# Nanobody variants on the helical face of a DUF465 protein

The target is a DUF465 domain-containing protein from Bradyrhizobium. The site is a helical surface that mixes charged side chains with exposed aromatic and aliphatic ones.

Target sequence: MGTNEIVECIRPLLARFSEDEEVVRRLAATDGTFDALCHQYCRVTDLLKVYEAEADQEAEVEWLKKRRAGLEEQLLTRIEGYQPQ

Starting nanobody: QVQLVESGGGSVQAGGSLRLSCAASGVTSSIEAMGWFRQAPGKQREFVAAIDLLNGVTYYADSVKGRFTITRDNAKNTMYLQMDSLKPEDTAVYYCNALPYTPSGPAAIYWGQGTQVTVSS

Backbone model:
């Protein structure tokens, strides 16, 4: 997944918290942990779309929502802590 | 196809400890995340703990924080759940699951068959 695909995937998160897309692009290019967190966030979001559409998947949905919330916290913490130098 | 095998369940008195293991085998190029869930009789399956295997970040349900610890051994594709200070309400069948890394599409979640944990007062 390239940097533009990462930004597209997490854009709803950025818009909700008024965060800077340019910071995301720089972090994804230079911070391997941030890049891995973005990929995980995107996959969890895709899985939620599938599992929320199916009956009797409540435990899977709960797990994925908890993971996504934790990933959101880690992503936003790194974005807010970004130093351009 | 990934197969998951839980072990380490059993019966203990309240205050005791158990360590659960979850070994992954089969077609495993990489596993992105693994987790533990439990289901008590008459209840819905609930989240217990998870670990992201790419970065080592762990997650816990509030009811087990400070008592349970999830760890991994990447060399053996094995995840562990150390359960300390066990309570009767921890009695349940414990299931592990795995999310394989799939860079280009949705991945299936794989589940083990479960291991019984019984905590008596």

All structures and binding outcomes here are computed rather than measured. Numbering runs sequentially along each chain, without an antibody scheme.

On the target, R43 and R67 form a basic patch beside the nonpolar surfaces of L47, Y51, W63 and L64, with A36, L37 and Q74 toward the rim. Each candidate is made from, and compared with, the reference, meaning the best design so far. Mutations are always in the nanobody.

## The basic patch and its rim

The first candidate, E32W in CDR1, is predicted to bind worse than the start. The glutamate forms salt bridges with target R43 and R67, which a bulky, neutral indole cannot replace. Lost charge pairing is a plausible cause, but the variant has no reliable pose in which to check it.

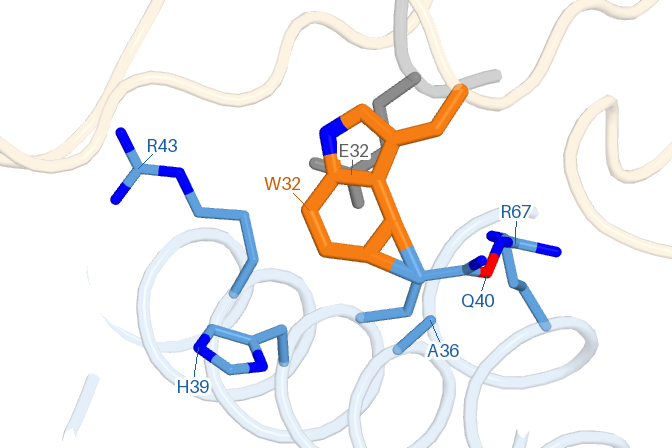
E32W, with the old side chain in gray, the new one in orange, and target residues including Q40, R43 and R67 in blue. Dashes in these pictures mark polar contacts in a single prediction; a bond that most other predictions lack is treated as absent in the text.

Pairing E32W with V57T in CDR2 also underperforms in silico. Besides removing the same acid, it puts a hydroxyl where valine rests against target Q74. The pose is again uncertain, and since E32W is unfavorable alone, we learn little about the threonine.

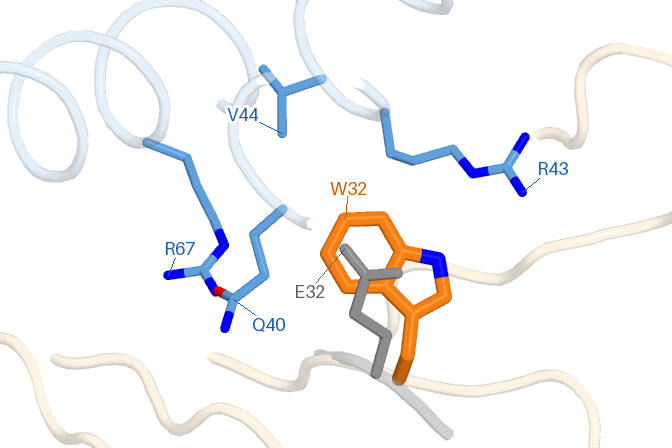
E32W in the double mutant, with target Q40, R43, V44 and R67.

V57S on its own leaves predicted binding about the same. The smaller serine gives up valine's contact with target Q74 and finds no lasting partner, so that contact appears to contribute little.

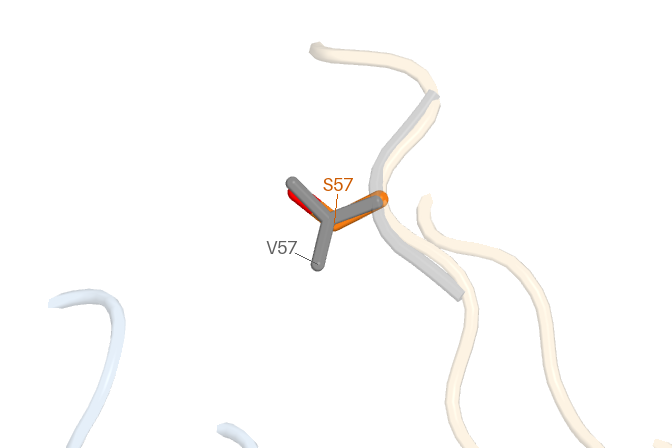
V57S, with the old binder laid onto the new pose and no target residue near enough to draw.

Together, A33W in CDR1 and D52W in CDR2 are expected to reduce affinity. Both original residues meet target R67, the alanine by packing and the aspartate through a salt bridge. Two indoles probably crowd the arginine while removing a countercharge, though the variant cannot be placed with confidence. The start remains the reference.

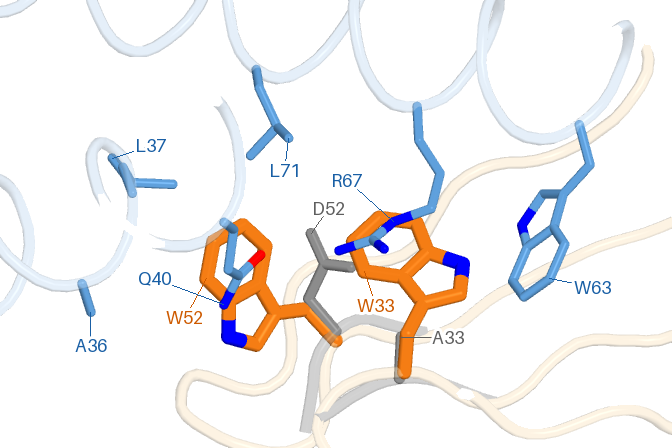
A33W and D52W laid onto the earlier design's pose, near target Q40, W63, R67 and L71.

## Where CDR2 and CDR3 meet the helices

D52E in CDR2 with A107L in CDR3 is predicted to bind better, and both are carried forward. Alanine only grazes target L47, whereas leucine lies against both L47 and R43. The longer acid at 52 trades its salt bridge for glancing contact with target R67, L71 and Q74.

Elsewhere, binder L54 gains target L37, binder L99 gains R67, and the backbone of binder I109 hydrogen-bonds to Y51, while binder N97 and I109 leave W63. Added burial by the leucine is an attractive explanation, but neither mutation is tested alone.

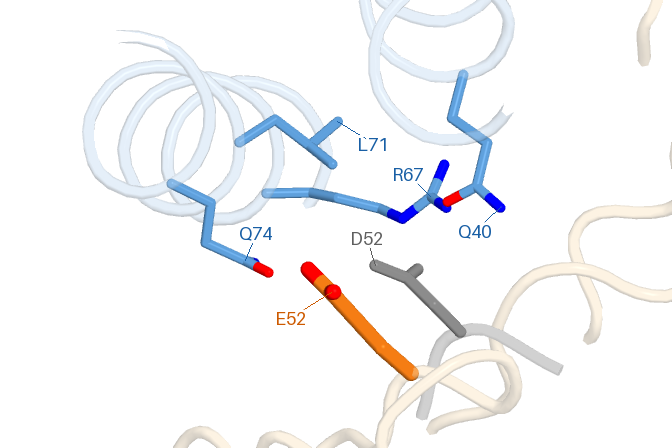
D52E beside target Q40, R67, L71 and Q74.

I109M in CDR3 is expected to enhance affinity greatly, and it becomes the new reference. Methionine touches the same target residues as isoleucine, Y51, E60 and L64, without the backbone hydrogen bond. Binder R45 gains a salt bridge to target E60 as binder W111 loses its hydrogen bond there, and binder Y59 settles against target K66 and R67. The local partners hardly explain so large a gain; perhaps removing the branch beside the backbone lets the whole nanobody seat better.

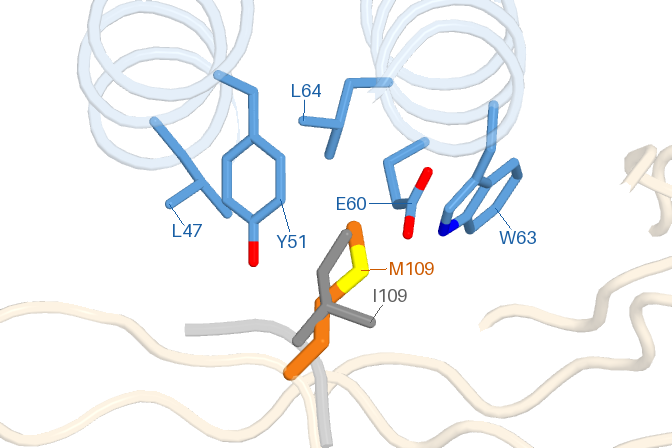
I109M among target L47, Y51, E60, W63 and L64.

Combining E32Y in CDR1 with Y59F in CDR2 underperforms by a wide margin in silico. Tyrosine at 32 keeps contact with target Q40 but forfeits the salt bridges to R43 and R67. Phenylalanine at 59 still covers target W63, K66 and R67, losing G70, and new CDR3 contacts do not compensate. The missing charge is the likelier cause, given E32W, although the missing hydroxyl may also count.

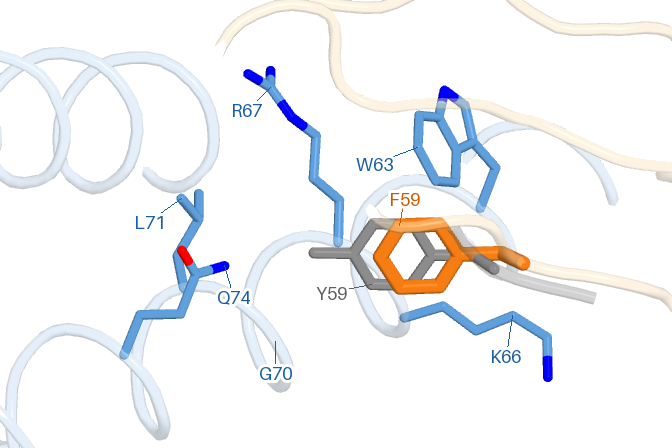
Y59F with target W63, K66, R67, G70, L71 and Q74.

## CDR3 near target R43

Two CDR3 mutations, L99M and Y101F, make little difference to predicted affinity. Leucine at 99 touches target L47 and R67, while methionine meets W63 and L64, which looks like an even exchange. Phenylalanine stays against target R43 as tyrosine does, suggesting that the hydroxyl is dispensable. Neither is kept.

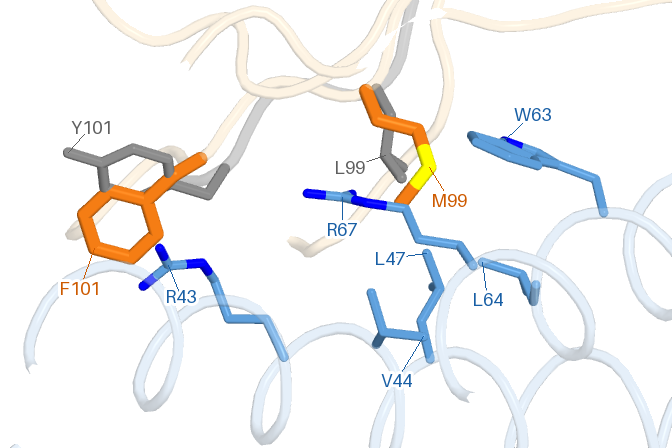
L99M and Y101F, with target R43, L47, W63, L64 and R67.

In the same loop, P100A with Y101R outperforms the reference in silico and replaces it. Neither proline nor alanine at 100 holds a steady target contact. The new arginine lies against target R43 despite their like charges, an arrangement that guanidinium groups can adopt but hardly an obvious gain.

Binder L99 now reaches target W63 and L64, and binder A33 leaves W63. Binder E52 presses against target R67 while giving up a hydrogen bond to Q74. Removing the proline may let the loop resettle, but the two mutations' effects cannot be separated.

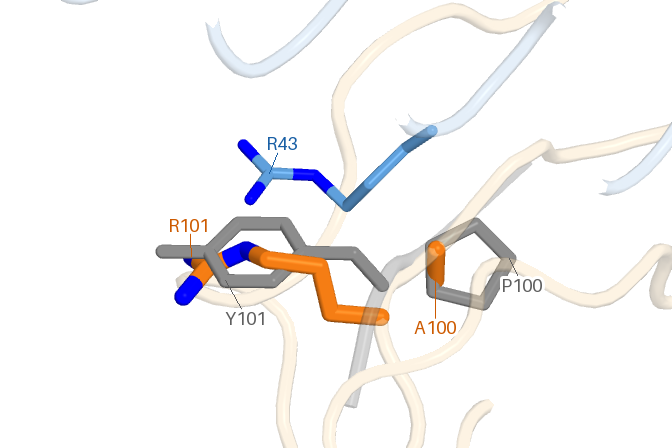
P100A and Y101R, shown with target R43.

## CDR1 and CDR2 around target L37 and R67

With L54T in CDR2, modelled binding is essentially unchanged, and the reference stands. Leucine covers target A36 and L37, whereas the shorter threonine just brushes Q40. Binder A33 regains target W63 and binder E32 loses its packing with Q40. This nonpolar edge of the site seems to be optional.

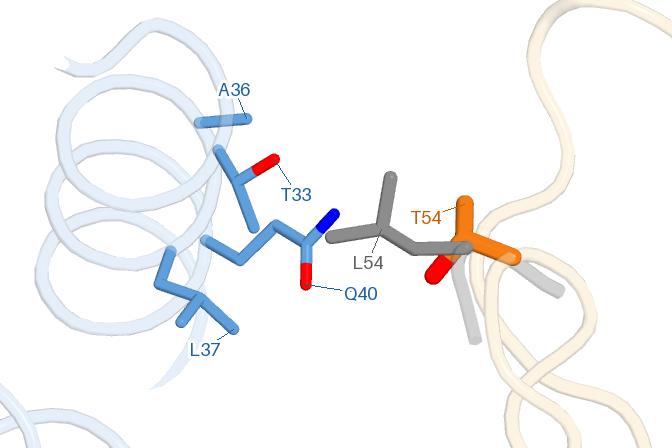
L54T near target T33, A36, L37 and Q40.

A33D in CDR1 plus L54I also comes out level in silico and is set aside. Isoleucine keeps target L37 and swaps A36 for T33. Where alanine only skims target W63 and R67, aspartate contacts both and forms a salt bridge to R67. However, binder E32 and E52 lose their own bridges to that arginine, so the extra acid appears to displace existing partners.

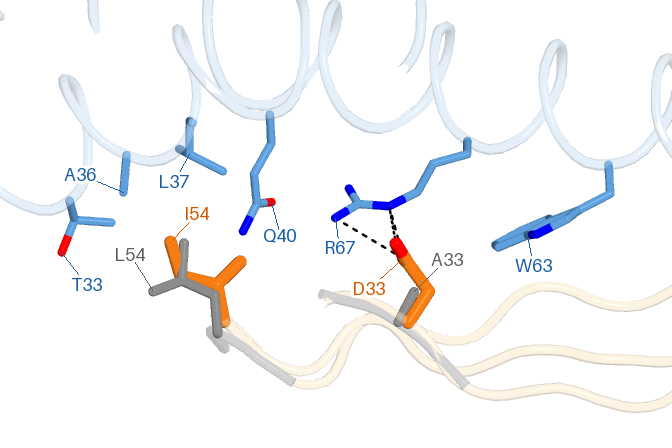
A33D and L54I, with target T33, A36, L37, W63 and R67.

The candidate carrying E32I and Y59R is predicted to bind far worse. Isoleucine cannot reproduce glutamate's pairing with target R43 and R67, and arginine replaces a ring spread over target W63, K66, R67 and G70. No dependable pose emerges, but removing an acid and adding a base would plausibly be costly opposite such a positive surface.

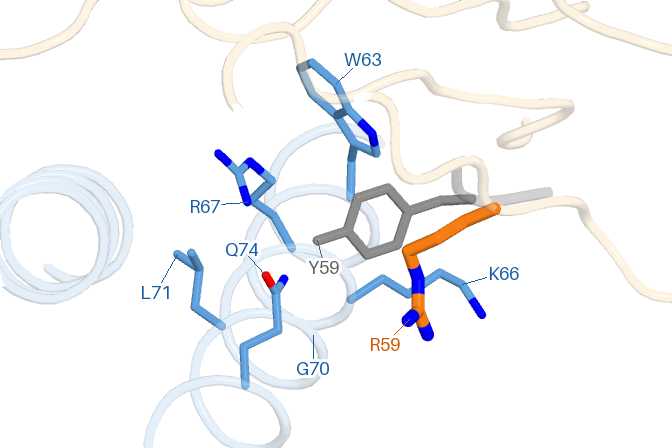
Y59R, shown with target W63, K66, R67 and G70.

E52F and Y59D, both in CDR2, are together expected to hurt binding. Phenylalanine at 52 contacts target W63 and R67 but lacks glutamate's salt bridge. Aspartate at 59 pairs with target K66 at the expense of tyrosine's broad packing. Binder E32 also loses its bridge to R67, and framework F37 leaves target A59 and E60. The new ion pair apparently cannot make up for these losses.

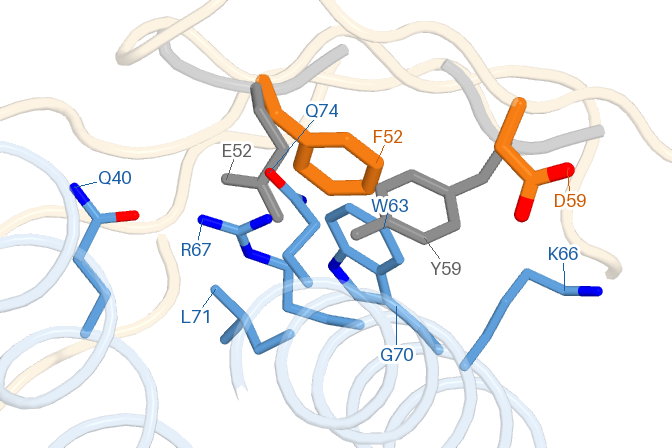
E52F and Y59D among target W63, K66, R67, G70 and Q74.

## The patch around target L47 and Y51

L107Y with M109N, both in CDR3, underperforms in silico. Tyrosine retains leucine's contacts with target R43, V44 and L47 and adds a hydrogen bond to R67. Asparagine hydrogen-bonds to target Y51 but abandons methionine's packing against Y51, E60 and L64, and binder L99 withdraws from W63 and L64. Hydrogen bonds seem a poor exchange for nonpolar burial here, though either mutation could be responsible.

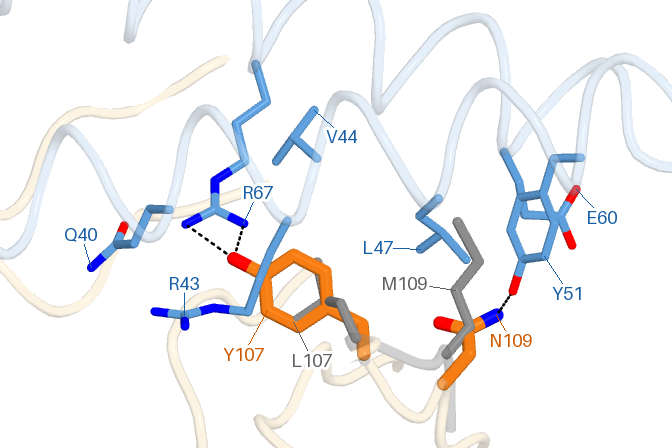
L107Y and M109N, with target R43, V44, L47, Y51, E60 and R67.

Predicted affinity holds steady when R101T accompanies M109F, so the reference is retained. Threonine still touches target R43, without arginine's like charge. Phenylalanine keeps methionine's partners and extends to target L47 and W63, while binder L99 loses R67. Unless the two effects cancel, 101 does not need arginine and 109 accepts a ring.

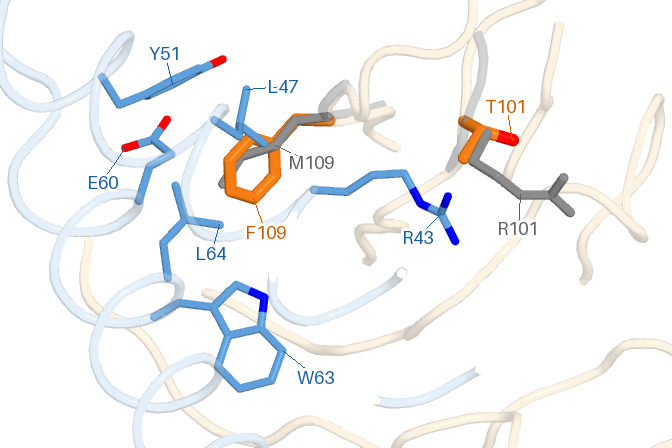
R101T and M109F, with target R43, L47, Y51, E60, W63 and L64.

N55S in CDR2 with M109H is predicted to bind about as well as the reference, and is not adopted. Serine preserves asparagine's hydrogen bond to target Q74. Histidine stays against target Y51 and E60 but misses L64, suggesting that some polarity is tolerated at 109 if the side chain still packs.

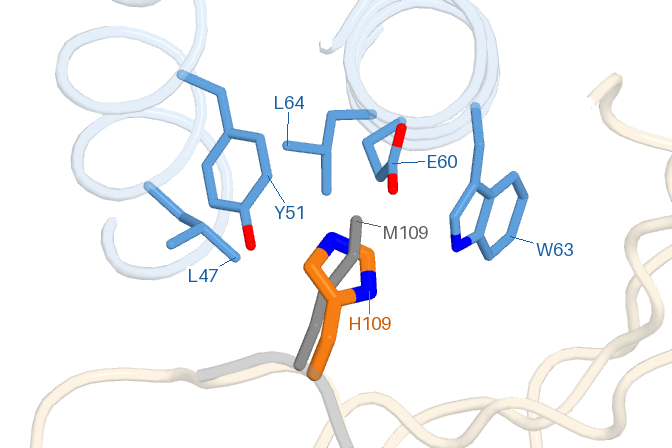
M109H among target L47, Y51, E60, W63 and L64.

## The whole interface

The best design overall carries D52E, P100A, Y101R, A107L and I109M. It is predicted to bind far better than the start, and its interface is modelled with confidence.

Final nanobody: QVQLVESGGGSVQAGGSLRLSCAASGVTSSIEAMGWFRQAPGKQREFVAAIELLNGVTYYADSVKGRFTITRDNAKNTMYLQMDSLKPEDTAVYYCNALARTPSGPLAMYWGQGTQVTVSS

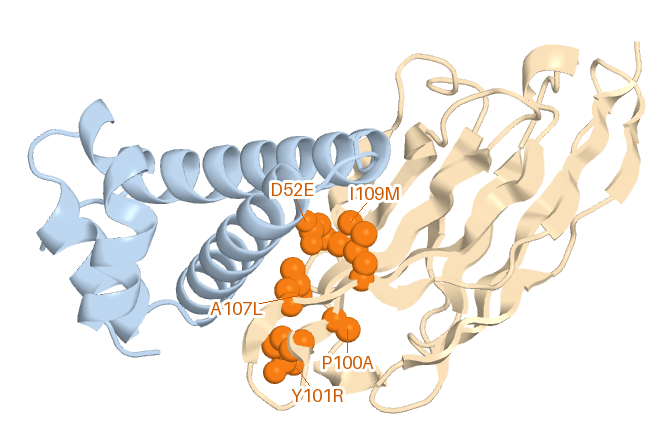
The final complex, with the target in pale blue, the binder in pale orange and side chains that differ from the start as orange spheres.

The predictions favor acids facing the target's basic patch: binder E32 toward R43 and R67, and binder E52 toward R67. They also favor keeping tyrosine at binder position 59, across target W63, K66, R67 and G70, although it is only ever changed alongside the loss of an acid. Framework F37 and F47 and CDR2 A50 surround target W63, while framework R45 and W111 meet target E60; none of these is varied.

In CDR3, the predictions favor nonpolar packing, with leucine at 107 over target V44 and L47, and leucine or methionine at 99 against W63 and L64. Position 109 gives the clearest single gain, with methionine well ahead of isoleucine against target Y51, E60 and L64. Phenylalanine and histidine appear comparable to methionine in paired mutations. Binder positions 54, 55, 57 and 101 look more permissive.

The changes to avoid are those that accompany poorer predictions: replacing the acids at 32 or 52 with bulky neutral residues, putting a charge at 59, and trading CDR3 packing for hydrogen bonds.